Substitutions in a minibinder against a DUF2288 domain-containing protein

The target is a DUF2288 domain-containing protein from Gammaproteobacteria.

Target sequence: MNDTAAELRARLNAETGPISWPELERHFARGVVVHVAPELDLVEVAARMVEDDRDSISAWMDAGQLGPATDAQARDWQTRRPDFWAVVAAPWVVIQEKSAG

Starting binder sequence: SNKKFLKKLLKELREAVENGASDKEILKVIRKAMKKAGLSEEDFLEVLQEVANGPELDEEFEDEFEELAELIANYMPKYMFMVFLFKMKRRQ

Structure prediction before any mutation:
Amino acid sequence: MNDTAAELRARLNAETGPISWPELERHFARGVVVHVAPELDLVEVAARMVEDDRDSISAWMDAGQLGPATDAQARDWQTRRPDFWAVVAAPWVVIQEKSAG
Amino acid sequence: SNKKFLKKLLKELREAVENGASDKEILKVIRKAMKKAGLSEEDFLEVLQEVANGPELDEEFEDEFEELAELIANYMPKYMFMVFLFKMKRRQ
């Protein structure tokens, strides 16, 4: 075991950074982008993905709060050009739109 | 081929489930197959996506591929997102 639960979350938080749509687009083209709803904590979601927490992942997906990025979403992002936070939970690039001001 | 690899994996998983293998034993079957093929988690996702979106997914294989994908996602939840997209496309 390399990380405690707290150490994992601290590492993911430190690895979280900004990404714009032009940079994100290549990851989307590879089918590896997962989006997180604004009401969730991006780092906590990524941590539970790393931990393979089936119950959390399933519940969030069922609620529409977590899911793979769709073509409709990509078209919206291409138009609006929002800013995102991103963190890797391999093999996925996990993103969340930054809150409007 | 990726189809042959995945068909073999499905057969191994079916046998393990039918023999009452534990969750840990079934996960080990998946991980051993990946290791033998030299596939990282990212590579394995690419294999699944290439089959799901390519010509190897003919009408005869669609049901088997869905069964395999669901088994993988049941024991490796990270792959649930690929299963979700696959099922979404089939419903259209």
């Amino acid at each position: 075991m390399n990380d405690t639960a707290a150490e994992l979350r601290a590492r993911l938080n430190a690895e979280t950074g900004p990404i714009s749509w032009p940079e994100l687009e290549r990851h989307f083209a590879r089918g590896v982008v997962v989006h997180v709803a604004p009401e969730l904590d991006l780092v906590e979601v990524a941590a539970r993905m790393v931990e393979d927490d089936r119950d959390s992942i399933s519940a969030w997906m069922d609620a529409g709060q977590l899911g793979p990025a769709t073509d409709a979403q990509a078209r919206d992002w291409q138009t609006r050009r929002p800013d995102f936070w991103a963190v890797v939970a391999a093999p996925w690039v996990v993103i969340q739109e930054k809150s409007a001001g | 081929s990726n189809k042959k690899f995945l068909k073999k994996l499905l057969k191994e998983l079916r046998e393990a489930v039918e023999n009452g293998a534990s969750d840990k034993e079934i996960l080990k079957v998946i991980r051993k197959a990946m290791k033998k093929a030299g596939l990282s988690e990212e590579d394995f996702l690419e294999v699944l996506q290439e089959v799901a979106n390519g010509p190897e997914l003919d009408e005869e294989f669609e049901d088997e591929f869905e069964e395999l994908a669901e088994l993988i996602a049941n024991y490796m939840p990270k792959y649930m997102f690929m299963v979700f997209l696959f099922k979404m496309k089939r419903r259209q």

All structures here are computer models, and the effects on binding are predicted from them, not measured.

When Leu85→Gln is introduced into the starting binder, which serves as the first reference, predicted binding improves. Leu85, in the binder's fifth helix, rests against target Pro68. Glutamine keeps that contact, reaches target Trp92 and forms a hydrogen bond to the backbone of target Gly31, which leucine's side chain cannot do. That bond plausibly contributes, although binder Lys78 and Met82 also gain contacts. This mutant becomes the reference.

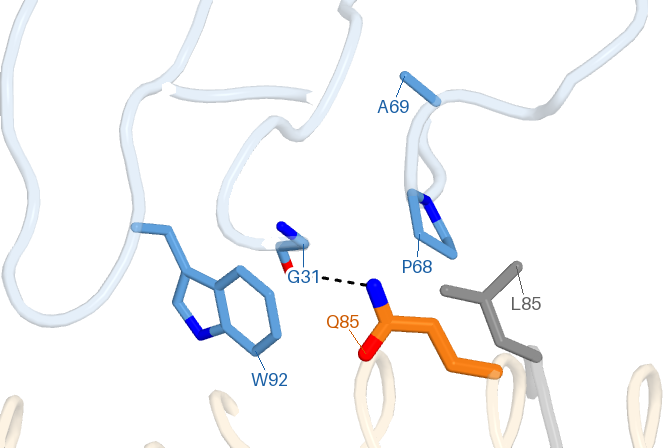
Leu85→Gln, with the old side chain in gray, the new one in orange, and target Gly31, Pro68, Ala69 and Trp92 in blue. In every panel, a dashed line is a polar contact in that particular model; the discussion ignores those that don't recur across predictions.

Swapped into the reference, Glu42→Gln is predicted to impair binding severely. Glu42, in the third helix, lies against target Pro91, whereas glutamine only grazes target Arg30 and Pro91. Binder Lys78 also loses a backbone hydrogen bond to target Asp52. The two side chains are nearly the same size, so the negative charge may be what matters this close to Arg30, though Glu42 shows no salt bridge.

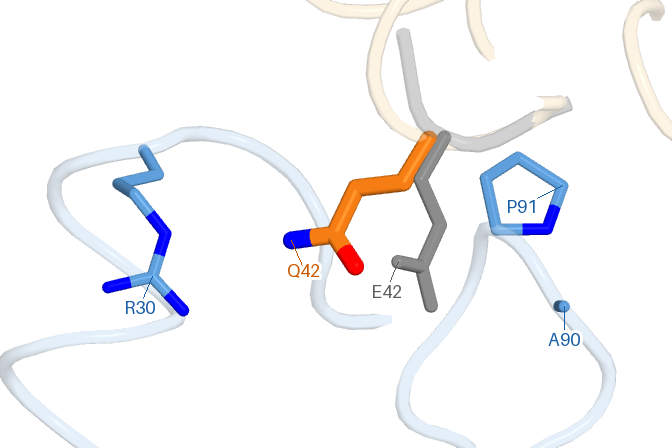
Glu42→Gln beside target Arg30, Ala90 and Pro91.

The Met82→Phe mutant's engagement with the target is expected to intensify. Both residues contact target Trp92 from the fifth helix, but a rigid aromatic ring probably offers the tryptophan a broader nonpolar surface than flexible methionine does. Elsewhere, binder Gln49 gains a hydrogen bond to the backbone of target Arg30. Phe82 is carried forward with Gln85.

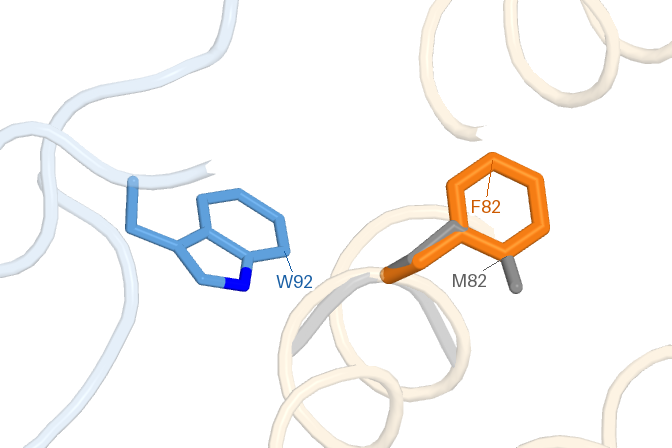
Met82→Phe beside target Trp92.

Versus the new reference, Gln85→Tyr is predicted to bind far worse. Tyrosine still meets target Pro68, but trades the hydrogen bond to the backbone of target Gly31 for one to that of Ala69. Binder Met80 also loses its contact with target Ile57. The new bond evidently does not compensate, and the bulky ring may disturb how the helix sits. Gln85 stays.

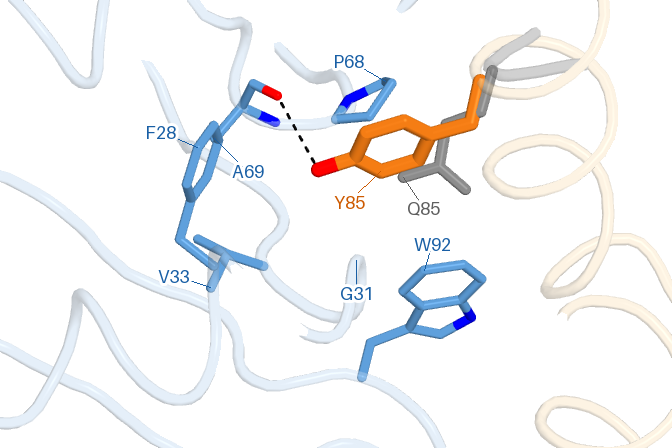
Gln85→Tyr among target Phe28, Gly31, Val33, Pro68, Ala69 and Trp92.

With Met80→Gln, predicted binding suffers badly. In the reference, this fifth-helix methionine leans on target Ile57. The mutant cannot be placed reliably on the target, so its contacts are unknown. One reasonable inference is that a polar amide is a poor replacement for a greasy side chain against isoleucine, even at similar length.

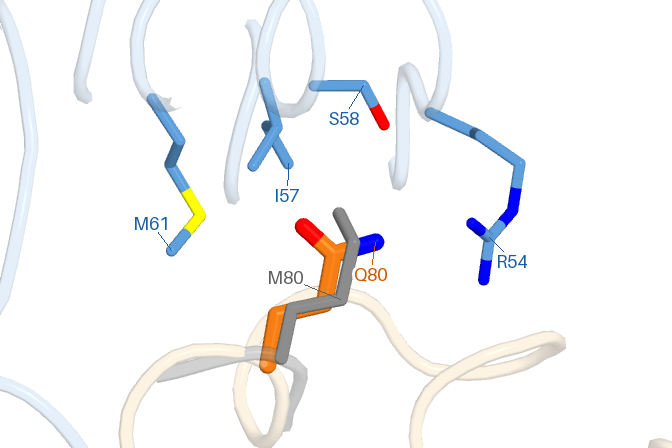
Met80→Gln, overlaid on the reference's pose, with target Arg54, Ile57, Ser58 and Met61.

When Glu41→Ser is introduced into the reference, computed binding is left essentially unchanged. Either side chain touches target Pro91 from the third helix, although binder Tyr79 loses its own contact with that proline in the mutant. Neither length nor charge appears important at position 41, in contrast to the sensitivity of its neighbor at 42. The reference keeps Glu41.

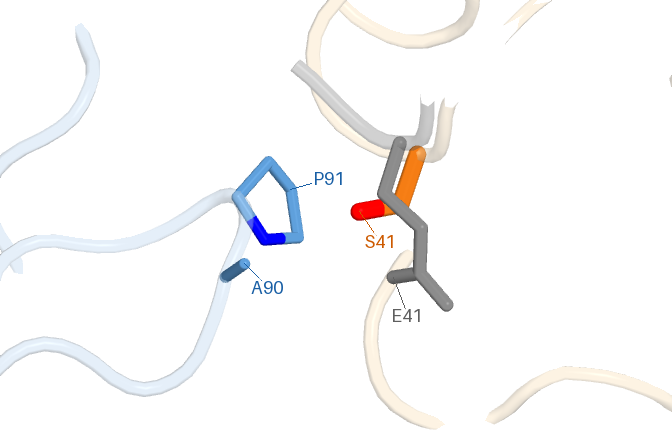
Glu41→Ser beside target Ala90 and Pro91.

Placed in the reference, Gln85→Phe sharply impairs modelled binding. The ring keeps the contact with target Pro68 but cannot hydrogen-bond to target Gly31. Binder Met80 and Phe84 lose their respective contacts with target Ile57 and Met61, and a new salt bridge from binder Arg31 to target Asp52 does not make up the difference. Both aromatic replacements thus suggest that position 85 is better served by a slim side chain that can bond to Gly31.

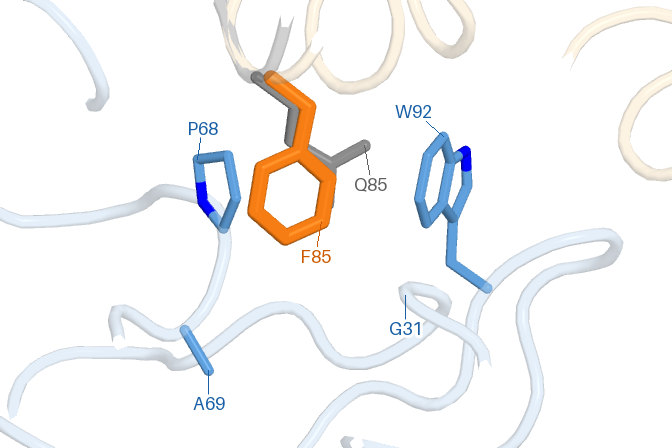
Gln85→Phe with target Gly31, Pro68, Ala69 and Trp92.

The Phe84→Ile mutant's engagement with the target is predicted to remain steady. Isoleucine touches the same target residues from the fifth helix, Met61 and Pro68, so an aromatic ring seems unnecessary here. Binder Arg31 gains the salt bridge to target Asp52, while binder Met80 parts from target Ile57. The substitution is not carried forward.

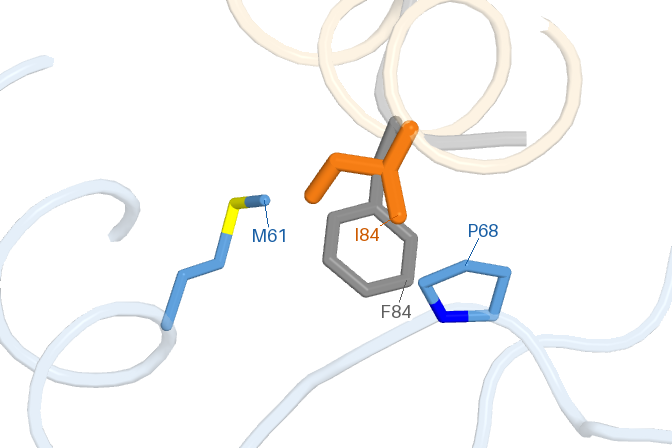
Phe84→Ile beside target Met61 and Pro68.

Compared with the reference, Phe82→Ala is expected to bind much worse. Alanine's methyl group hardly reaches target Trp92, against which the ring was seated. The hydrogen bond from binder Gln49 to target Arg30 goes too, as does the contact between binder Met80 and target Ile57. The simplest reading is that position 82 needs enough nonpolar bulk to cover the tryptophan.

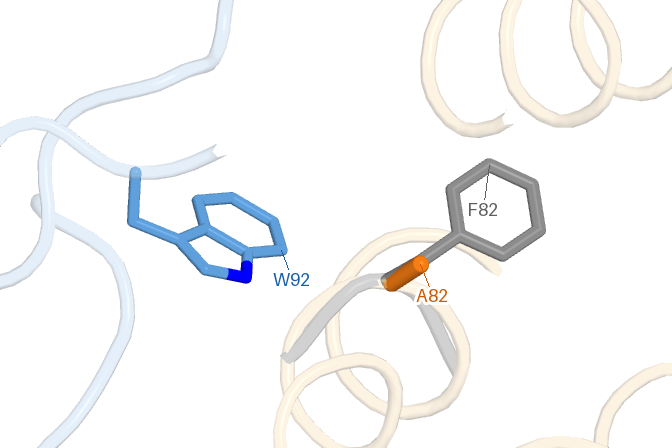
Phe82→Ala beside target Trp92.

For Leu27→Arg + Met88→Arg, predicted binding improves. Neither original residue has a stable target contact in the reference. Arg27, in the second helix, now lies against target Asp52, and binder Arg31 forms a salt bridge with the same aspartate. Arg88, in the fifth helix, only brushes target Pro68, Ala69 and Thr70, while binder Asn74 loses a backbone hydrogen bond to target Arg54. Added positive charge near Asp52 is a plausible benefit, but neither substitution is tested alone, so the credit belongs to the pair. Both enter the reference.

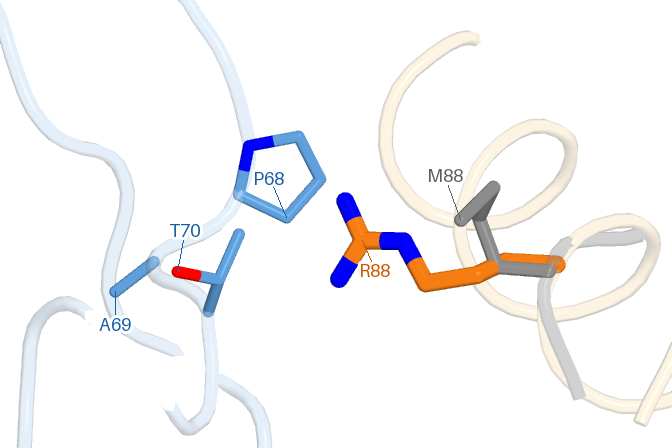
Met88→Arg beside target Pro68, Ala69 and Thr70.

When Asn74→Glu is made in this reference, predicted binding stays about the same. Asn74, in the fourth helix, makes only glancing contact with target Arg54, and the mutant restores a backbone hydrogen bond to it. No salt bridge appears despite the opposite charges, which may be why glutamate brings no clear advantage. Asn74 is retained.

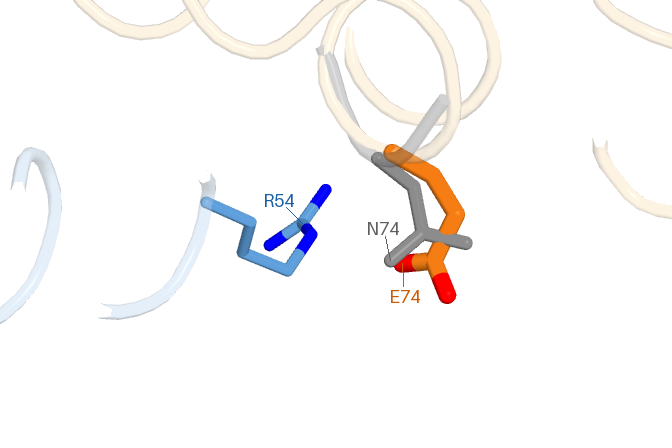
Asn74→Glu beside target Arg54.

Swapped into the reference, Met76→Tyr greatly impairs computed binding. Met76 sits in a binder loop and scarcely meets target Asp52, whereas tyrosine presses against it. Binder Asn74 regains its backbone hydrogen bond to target Arg54, but binder Glu41 leaves target Ala90 and Pro91, and binder Lys78 loses its hydrogen bond to the Ala90 backbone. The larger ring may buy its local contact at the expense of the fit along that target loop.

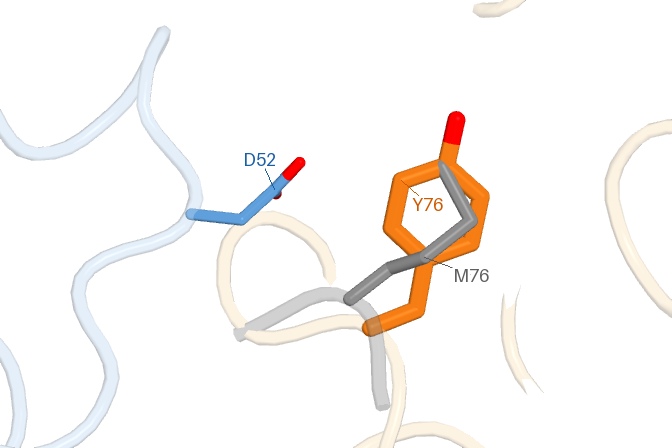
Met76→Tyr beside target Asp52.

The Phe81→Met mutant's engagement is expected to hold steady. From the fifth helix, Phe81 sits in a largely hydrophobic patch formed by target Val34, Met49, Ile57, Met61, Leu66, Gly67, Pro68 and Trp92. Methionine gives up Met49 and Ile57 but keeps the rest, presumably because it is nonpolar and adaptable. Binder Lys78 exchanges its hydrogen bond to target Ala90 for one to target Asp52, so losing the Ala90 bond is not always costly. Phe81 remains in the reference.

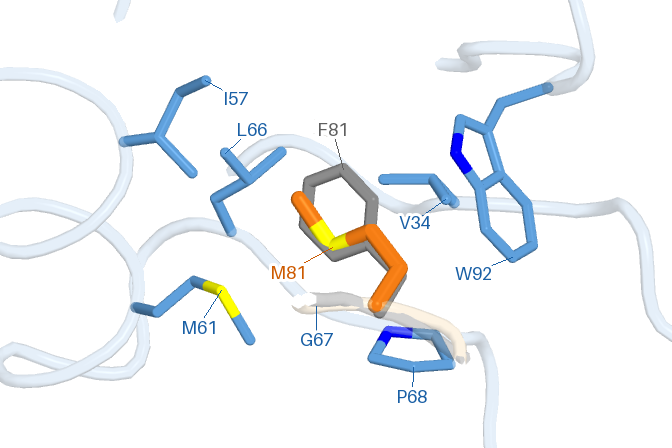
Phe81→Met among target Val34, Ile57, Met61, Leu66, Gly67, Pro68 and Trp92.

Versus the reference, Phe82→His is predicted to bind far more weakly. Histidine keeps only marginal contact with target Trp92, and binder Gln49 loses its bond to the backbone of target Arg30. Histidine is aromatic, but smaller and more polar than phenylalanine. Taken with methionine and alanine, it suggests that a large hydrophobic surface counts for more here than a ring as such.

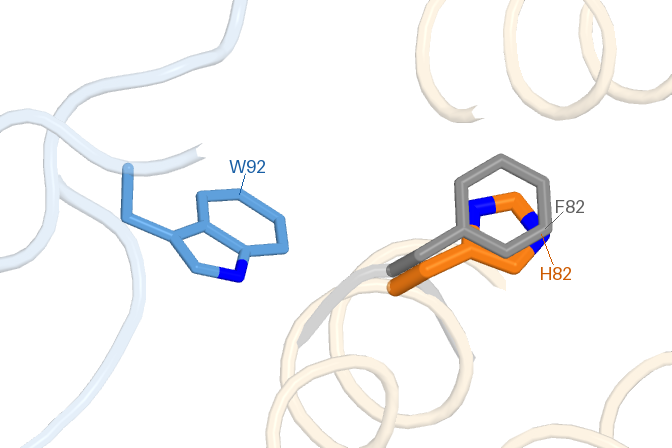
Phe82→His beside target Trp92.

In the case of Phe81→Val, modelled binding is essentially unaffected. Valine still touches target Val34, Met61, Pro68 and Trp92, but no longer Met49, Ile57, Leu66 or Gly67. As with methionine, binder Asn74 and Lys78 gain backbone hydrogen bonds to target Arg54 and Asp52, while bonds to target Arg30 and Ala90 disappear. The contacts do not fully explain why so much smaller a residue is tolerated. The reference is unchanged.

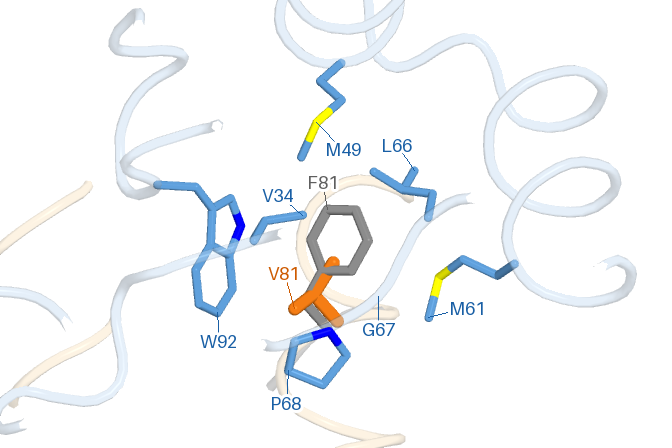
Phe81→Val among target Val34, Met49, Met61, Leu66, Gly67, Pro68 and Trp92.

When Phe84→Glu is introduced into the reference, predicted binding is improved. Glutamate keeps the contact with target Pro68 and drops the one with target Met61, and binder Arg88 now forms a hydrogen bond to the Pro68 backbone. Glu84 is one helical turn from Arg88 and might help orient it through charge attraction. The bond from binder Gln49 to target Arg30 is lost, which argues against its being the main cause of the results at position 82. Glu84 joins the reference.

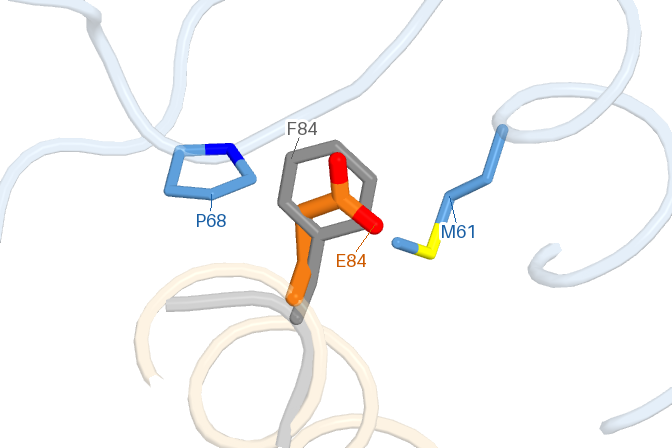
Phe84→Glu beside target Met61 and Pro68.

Swapped into that reference, Leu45→Met does not appreciably alter predicted binding. Both side chains nestle against target Pro91 and Trp92 from the third helix, and binder Gln49 recovers its bond to the backbone of target Arg30. Two nonpolar residues of similar volume appear to serve equally well, and Leu45 is kept.

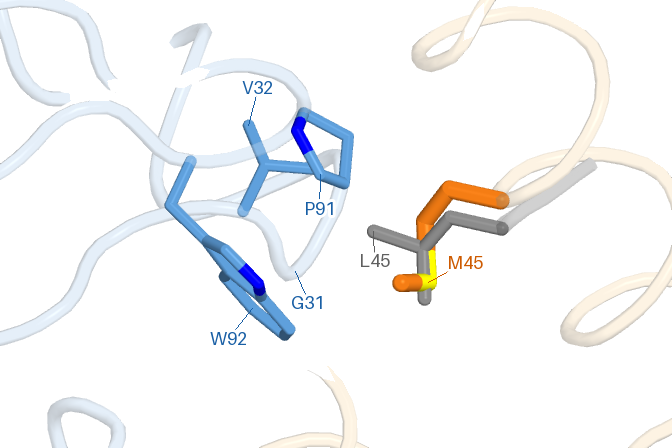
Leu45→Met with target Gly31, Val32, Pro91 and Trp92.

The best design of the series carries Leu27→Arg + Met82→Phe + Phe84→Glu + Leu85→Gln + Met88→Arg. It is predicted to bind far better than the starting binder, and its interface is modelled with confidence.

Final binder sequence: SNKKFLKKLLKELREAVENGASDKEIRKVIRKAMKKAGLSEEDFLEVLQEVANGPELDEEFEDEFEELAELIANYMPKYMFFVEQFKRKRRQ

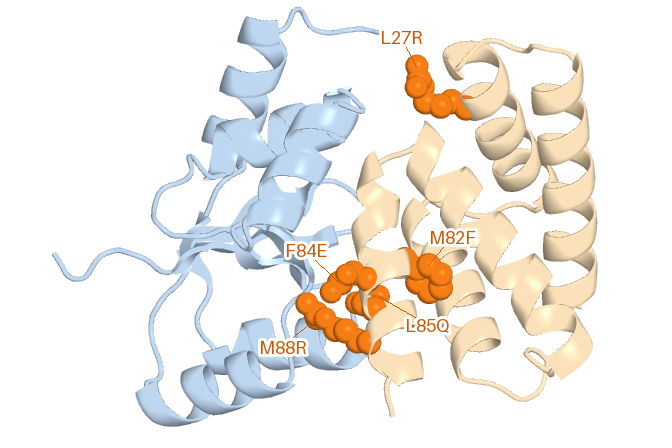
The final complex, with the target in pale blue, the binder in pale orange and the side chains that differ from the start as orange spheres.

The predictions favor a binder whose fifth helix carries most of the interface. They prefer a large hydrophobic side chain at position 82 against target Trp92, with phenylalanine the best tried, and glutamine at 85 to bond with the backbone of target Gly31. Methionine is favored at 80, where it lies against target Ser58 and Met61 in the final model. Position 81 has the broadest contacts, yet accepts nonpolar residues as different as phenylalanine, methionine and valine. Position 84 need not be hydrophobic, and does best as glutamate with Arg88 present.

Around that helix, the models favor Glu42 and either leucine or methionine at 45, both against target Pro91. They also favor Arg27 and Arg88 taken together, with binder Arg27 and Arg31 forming salt bridges to target Asp52 in the final design. Binder positions 41 and 74 tolerate the substitutions tried. The changes the predictions warn against are aromatic rings at 85, small or polar residues at 82, glutamine at 42 or 80, and tyrosine at 76.